# Fitting a minibinder to a DinB-like protein

A surface that mixes aromatic rings, exposed backbone and charges of both signs poses a chemical problem: a binder must cover the greasy patches without leaving polar groups buried and unpaired. Here that surface belongs to a DinB-like domain-containing protein, and the binder is a helical miniprotein of 78 residues.

Target sequence: MISHNLNHTEYNSYYKAYIDNATNDDIVEGLEKNLETVVEFYSSIRSDKHDYAYAEGKWTVKDVLLHVIDTERIFAYRALRIGRYDKTPLTGFEQDDYVINGNTKYRTLDSLLEEYITVRQATISLYKSFNSETLEYLGEASGFPISVRALGYIITGHENHHNQLIKERYL

Starting binder: LENLTEADRALLRLAEEFVRRLEQAAANGASKSELRRLHMSQDATLYKNATNNDVLEVAQDELHDAFMEIMKDDPEGF

Backbone model:
């Protein structure tokens, strides 16, 4: 369990399952591996599934991918600030509002994957710049301490969760 | 854990109350977003009131275990 290598006080317990779902103990290796596997996964999904939701009120496949992209941007932003020793408390975000205003019905899956790739490449560059001390820096997000390394594990753990959800409920 | 202070016992009782509130909210049909926000807020409150990290860890584990049980049949809970 990856969470055993972290203090309980460096992430809200809500994130424990995401951290334990991370792709690799090495954050950069996990980010790099998932860039390939996530792109391949979404690329394999039939086009008639791209706007599909398994029930009324649920996100479509494109909505899920947008949510994953938006979450990565927010978490990488937090990692940047905390990695620069910025102690400013960082606010949360309303993910449902972000999906609604993302208007994915006017986007192709390919355009979302292009965005995913560029966002992930920026995240990889950021985490490659962190030394071991920086990975342990603590900041505050949504009223709770969060470390740079916890954020890195959540990024891959969160998208792994959603990939599994798509496999089980959408395909 | 041995030699629990009054503050330690109060934190554990708070965690038990938080579990009950989380279970009640789920039973009353709270949305996944509401349950997520409740869990996060409850954990932040446990953290702010804790004076002993070992007791905090126990309280946090009780809360998270209850949340995962509630969400086990609805994988979109994240």
């Amino acid at each position: 369990m990856i969470s055993h290598n972290l203090n309980h006080t460096e992430y809200n317990s809500y994130y424990k399952a995401y951290i334990d779902n991370a792709t690799n103990d090495d954050i950069v290796e996990g980010l790099e591996k998932n860039l390939e596997t996530v792109v391949e996964f979404y690329s394999s999904i039939r086009s008639d599934k791209h706007d599909y939701a398994y029930a009324e009120g649920k996100w479509t496949v494109k909505d899920v991918l947008l949510h994953v992209i938006d979450t990565e941007r927010i978490f990488a932003y937090r990692a940047l600030r905390i990695g620069r020793y910025d102690k400013t408390p960082l606010t949360g975000f309303e993910q449902d509002d972000y999906v609604i205003n993302g208007n994915t019905k006017y986007r192709t899956l390919d355009s979302l994957l292009e965005e995913y790739i560029t966002v992930r490449q920026a995240t990889i560059s950021l985490y490659k710049s962190f030394n071991s001390e920086t990975l342990e820096y603590l900041g505050e997000a949504s009223g709770f301490p969060i470390s740079v390394r916890a954020l890195g594990y959540i990024i891959t753990g969160h998208e792994n969760h959603h990939n599994q959800l798509i496999k089980e409920r959408y395909l | 854990l041995e030699n629990l202070t009054e503050a330690d016992r109060a934190l554990l009782r708070l965690a038990e109350e938080f579990v009950r509130r989380l279970e009640q909210a789920a039973a009353n049909g709270a949305s996944k977003s509401e349950l997520r926000r409740l869990h996060m807020s409850q954990d932040a409150t446990l953290y702010k009131n804790a004076t002993n990290n070992d007791v905090l860890e126990v309280a946090q584990d009780e809360l998270h275990d209850a949340f995962m049980e509630i969400m086990k049949d609805d994988p979109e809970g994240f």

All structures and binding outcomes here are computer predictions, not measurements. Each mutant is made from, and compared with, the template, meaning the best binder so far.

## Glu57 to Lys, Glu76 to Asp

Q: Glu57 rests against target His8, while Glu76 reaches target Tyr54, Lys58 and Leu165. Are these mutations an upgrade for binding?

A: Yes, a predicted upgrade, and this mutant becomes the template. Asp76 keeps only the salt bridge to target Lys58; Lys57 still touches target His8 but sits near the like-charged Lys16. These contacts do not readily explain the gain.

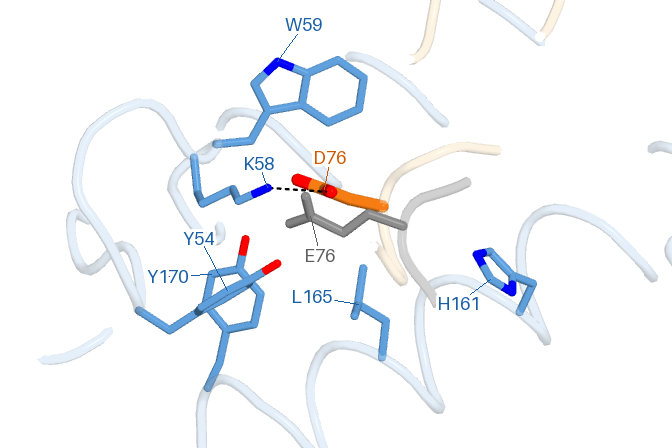
Glu76 to Asp near target Tyr54 and Lys58, with the old side chain gray, the new one orange and target residues blue. Each close-up shows one of several predicted models, with close polar atoms joined by dashes; a bond that most other predictions lack is treated as absent in the text.

## Pro75 to Asp, Asp76 to Glu

Q: Loop residue Pro75 contacts target His161 and Arg169, and Asp76 pairs with target Lys58. Does this mutant hold on any differently?

A: Yes, it is predicted to lose much of its hold. Asp75 gains a salt bridge to target Arg169, but Glu76 loses the one to target Lys58. Removing proline's rigidity may also unsettle the loop.

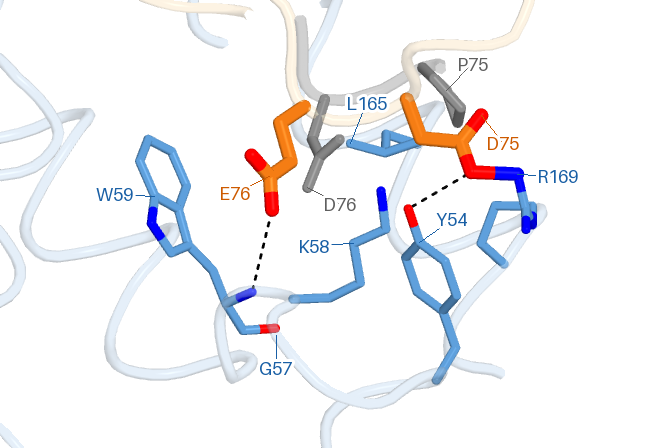
Pro75 to Asp and Asp76 to Glu, with target Lys58, Trp59 and Arg169.

## Asn53 to Thr, His64 to Leu

Q: In helix 3, Asn53's backbone hydrogen-bonds to target His8, and His64 contacts target Ser13, Tyr14 and Lys16. Would these mutations hurt binding?

A: No, likely no real effect, so the template stays. Thr53 keeps the backbone bond, while Leu64 touches only target Lys16. The histidine's other contacts may be dispensable.

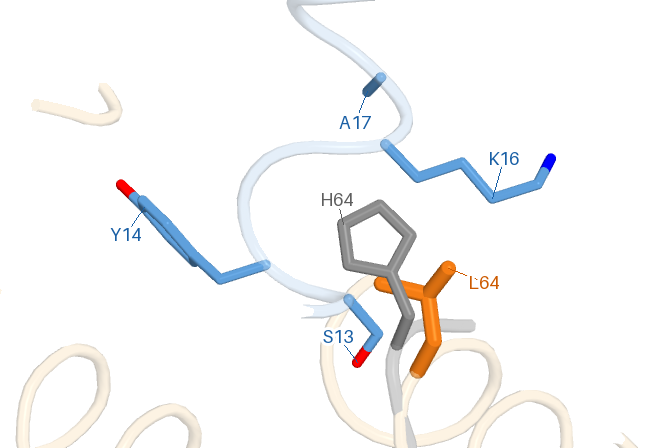
His64 to Leu beside target Ser13, Tyr14 and Lys16.

## Arg37 to Gln, Pro75 to Ile

Q: Arg37, in helix 2, forms a salt bridge with target Glu94, and Pro75 meets target His161 and Arg169. What do these mutations do to affinity?

A: They lower predicted affinity. Gln37 offers target Glu94 only a hydrogen bond, and Ile75 lies against target Leu165 and Arg169 without the backbone bond to His161. Either loss could be responsible.

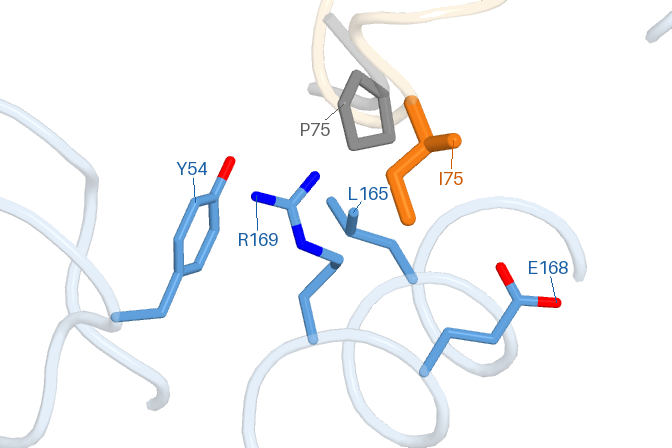
Pro75 to Ile near target Leu165 and Arg169.

## Lys57 to Thr, Asp74 to Glu

Q: Lys57 leans on target His8, and loop residue Asp74 pairs with target Lys58. Is this mutant an upgrade over the template?

A: No, it is a large predicted downgrade. The binder cannot be placed reliably, so its new contacts are unknown. Perhaps the salt bridge needs the shorter acid, but neither mutation is tested alone.

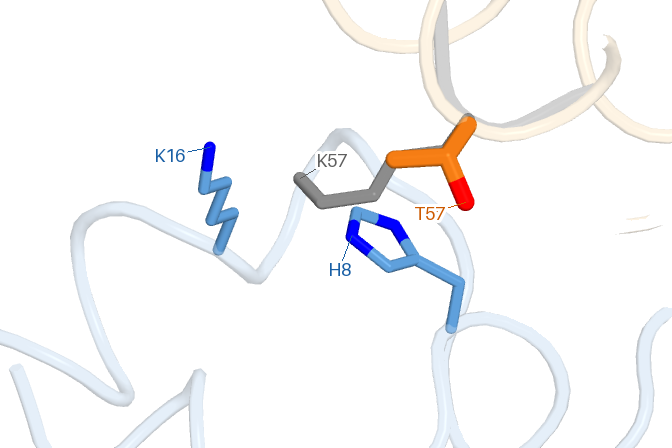
Lys57 to Thr with target His8 and Lys16.

## Leu56 to Arg, Asp76 to Asn

Q: Leu56, in helix 3, touches target His8, and Asp76 bridges to target Lys58. If we swap in this mutant, does the grip change?

A: Yes, the modelled grip is far weaker, and no trustworthy bound arrangement emerges. Asparagine cannot form a salt bridge, and arginine puts charge at a nonpolar contact; either might be costly.

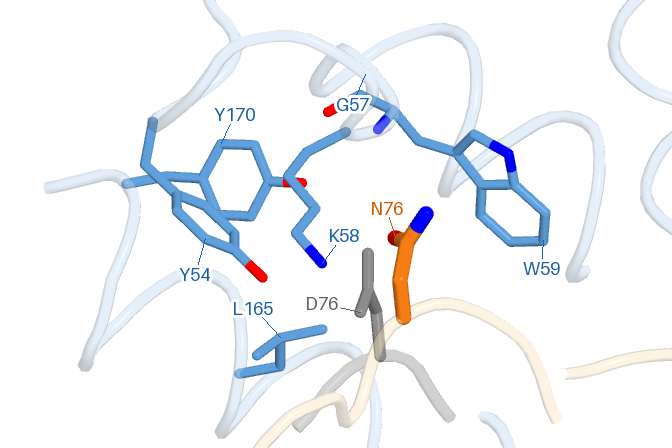
Asp76 to Asn near target Tyr54 and Lys58.

## Arg36 to Lys, Asp43 to Met, Asp74 to Asn

Q: In helix 2, Arg36 lies on target Tyr14, and Asp43 hydrogen-bonds to target Ser13's backbone and side chain. Asp74 pairs with target Lys58. Would these mutations hurt how the binder sticks?

A: Yes, they are predicted to hurt badly. Lys36 adds a hydrogen bond to target Gln95, but Met43 loses the bonds to target Ser13, and Asn74 has no lasting contact. Removing the acids is the likely cause.

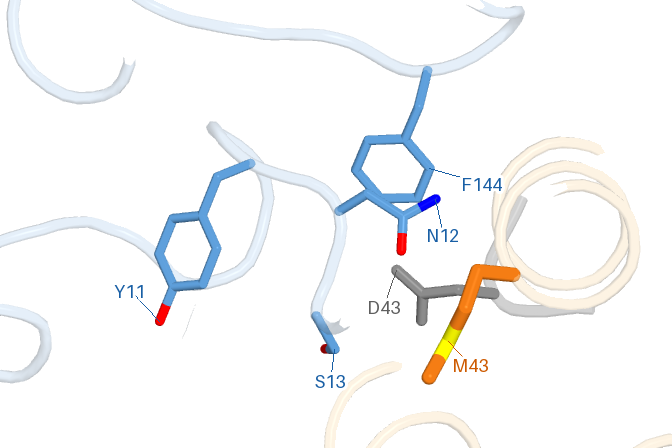
Asp43 to Met beside target Asn12, Ser13 and Phe144.

## Asn28 to Asp, Tyr47 to Leu, Asn53 to Asp

Q: Asn28, in helix 1, has no stable target contact. Tyr47, in helix 2, covers target Thr9, Phe144 and Pro145, and Asn53's backbone bonds to target His8. What happens to affinity?

A: Computed affinity rises, and all three mutations enter the template. Leu47 covers the same patch, Asp53 now also presses against target His8, and Asp28 stays unengaged. Leucine may fit more comfortably, though the credit cannot be divided.

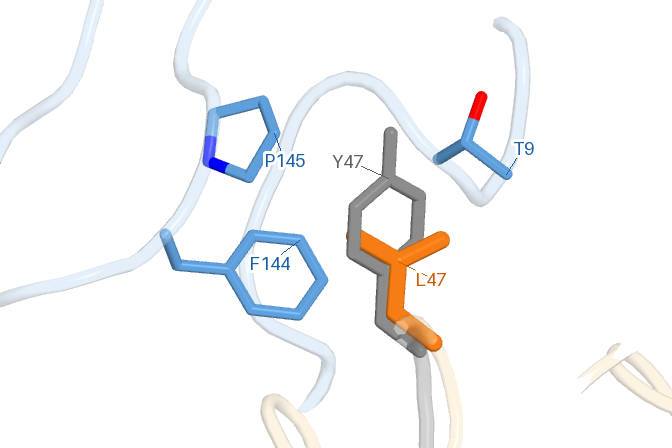
Tyr47 to Leu against target Thr9, Phe144 and Pro145.

## Lys32 to Pro, Arg36 to Lys

Q: Lys32, in helix 2, has no regular target partner, while Arg36 touches target Tyr14 and Gln95. Is this pair an upgrade?

A: Yes, it is a predicted upgrade and becomes the template. Lys36 stays on target Tyr14 and hydrogen-bonds to Gln95. Pro32 makes no steady contact, so any contribution is probably indirect, perhaps through a stiffer backbone.

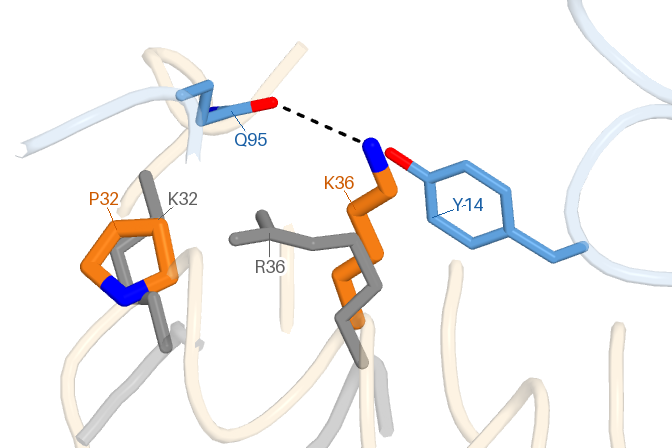
Lys32 to Pro and Arg36 to Lys, with target Tyr14 and Gln95.

## Asp43 to Gly, Asp61 to Ile, Asp76 to Tyr

Q: Asp43 bonds to target Ser13, while Asp61 and Asp76 pair with target Lys16 and Lys58, respectively. Does this mutant hold on differently?

A: Yes, it is expected to hold far less well. Gly43 only grazes the target, Ile61 disengages, and Tyr76 just brushes target His161, His162 and Leu165. The lost hydrogen bonds and salt bridges probably explain the drop.

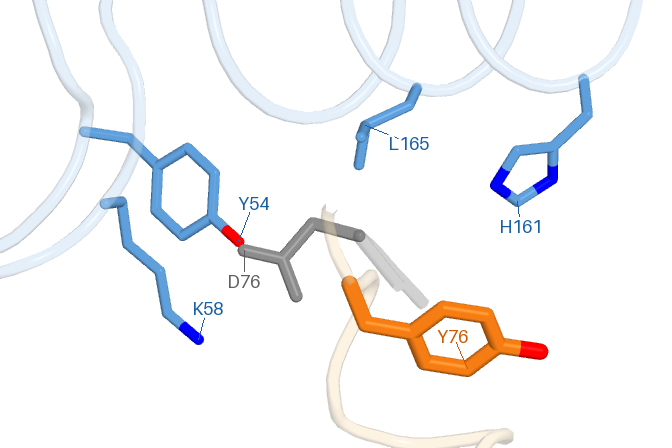
Asp76 to Tyr among target Tyr54, Lys58, His161 and Leu165.

## Lys36 to Arg, Leu47 to Phe

Q: Lys36 contacts target Tyr14 and Gln95, and Leu47 covers target Thr9, Phe144 and Pro145. Would these larger side chains hurt binding?

A: Yes, they are predicted to hurt. Both keep their partners, but binder Asp53 loses its side-chain hydrogen bond and packing with target His8. A ring at position 47 may shift the neighbouring fit, though Arg36 could contribute.

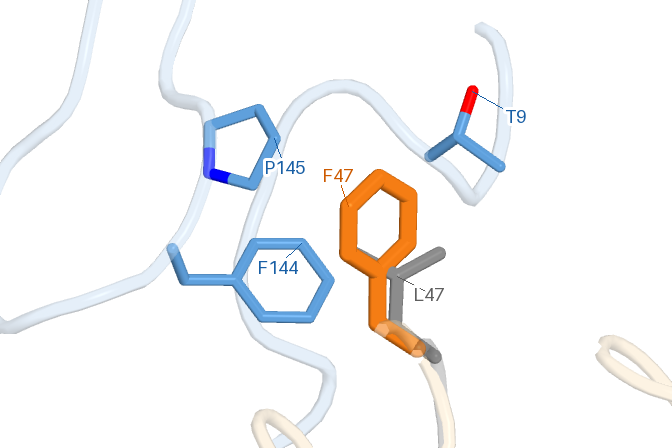
Leu47 to Phe against target Thr9, Phe144 and Pro145.

## Leu56 to Phe, Asp61 to Leu

Q: Along helix 3, Leu56 touches target His8 and Asp61 pairs with target Lys16. What do these mutations do to affinity?

A: They lower modelled affinity. Phe56 reaches target His8 and Thr9, while binder Leu47 and Asp53 lose contacts there, and Leu61 scarcely meets target Lys16. Crowding, the missing salt bridge or both may be responsible.

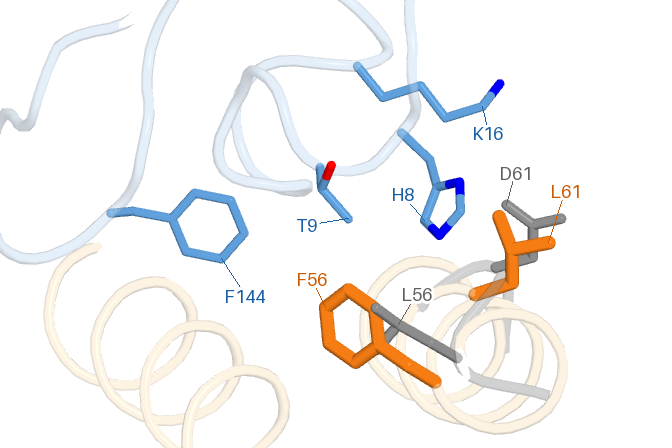
Leu56 to Phe and Asp61 to Leu, with target His8, Thr9 and Lys16.

## Lys36 to Arg, Ala44 to Val, Glu62 to Arg

Q: Lys36 contacts target Tyr14 and Gln95, Ala44 skims target Asn12, Gly143 and Phe144, and Glu62 has no steady partner. Is this mutant an upgrade?

A: No, it is a predicted sideways move, and the template stays. Arg36 drops the bond to target Gln95, Val44 settles against target Phe144, and Arg62 remains unengaged. The effects may be small or may cancel.

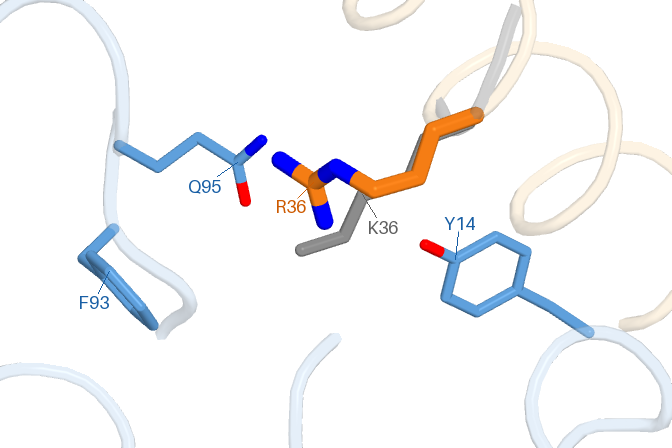
Lys36 to Arg near target Tyr14, Phe93 and Gln95.

## Met40 to Ser, Ala44 to Ile, Gln60 to Ile

Q: Met40, in helix 2, nestles against target Asn12, Tyr14 and Tyr15. Ala44 lightly meets target Phe144, and Gln60 hydrogen-bonds to target His8. Does swapping them change the binder's hold?

A: Yes, the predicted hold falls sharply, with no dependable placement from which to read contacts. Serine would plausibly leave a gap beside the tyrosines, but the isoleucines may matter too.

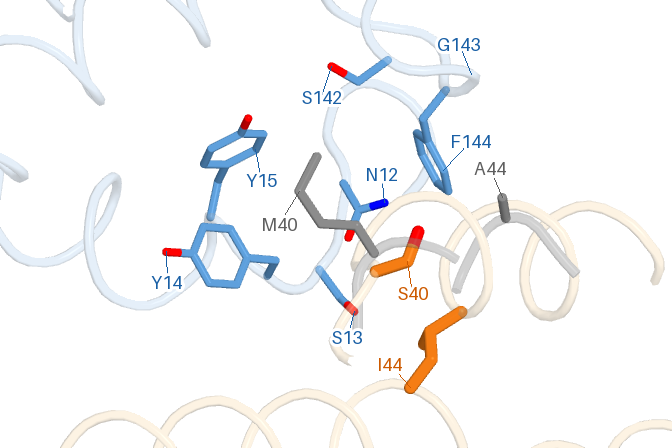
Met40 to Ser and Ala44 to Ile, overlaid on the template's pose, with target Asn12, Tyr14, Tyr15 and Phe144.

## Met40 to Glu, Gln60 to His

Q: Met40 lies against target Asn12, Tyr14 and Tyr15, and Gln60 contacts target His8 and Ser13. Would these mutations hurt binding?

A: Yes, the predicted damage is large. Glu40 trades packing against target Tyr15 for a hydrogen bond, and His60 touches target Ser13 and Phe144 without bonding to His8. Burying a charge among rings may be costly, as may the lost bond.

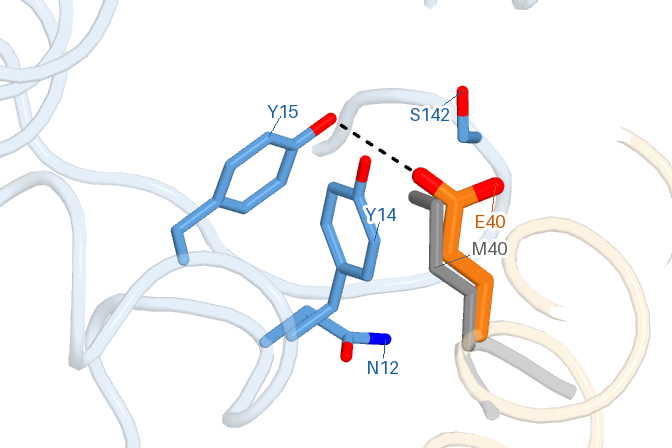
Met40 to Glu beside target Asn12, Tyr14 and Tyr15.

## What this target wants

The best design overall is the template that gains Lys32 to Pro and Arg36 to Lys. It also carries Asp28, Leu47, Asp53, Lys57 and Asp76, and is predicted to bind far better than the start, with a confidently modelled interface.

Final binder: LENLTEADRALLRLAEEFVRRLEQAAADGASPSELKRLHMSQDATLLKNATNDDVLKVAQDELHDAFMEIMKDDPDGF

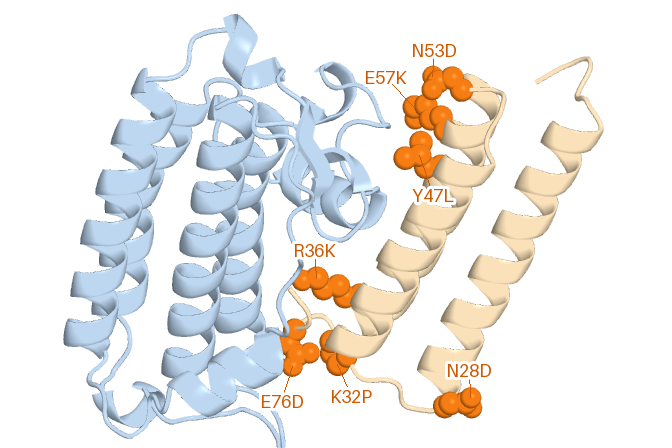
The final complex, with the target pale blue, the binder pale orange and side chains that differ from the start as orange spheres.

Because the mutations come in groups, lessons about single positions are inferences. On binder helix 2, the predictions favor nonpolar Met40 against target Tyr14 and Tyr15, Asp43 bonding to target Ser13, and leucine rather than a ring at position 47. Lys36 and Arg37 supply partners for target Gln95 and Glu94.

On helix 3, they favor Asp53, Leu56, Lys57 and Gln60 around target His8, with Asp61 opposite target Lys16. In the loop, they favor Pro75 between the short acids Asp74 and Asp76, both paired with target Lys58. Binder Phe67 and Phe78 also cover target Tyr14, though neither is varied.

The predictions argue against neutralizing the acids at binder positions 43, 61, 74 and 76, lengthening the loop's acids, replacing Pro75, or putting a small polar or charged side chain at position 40.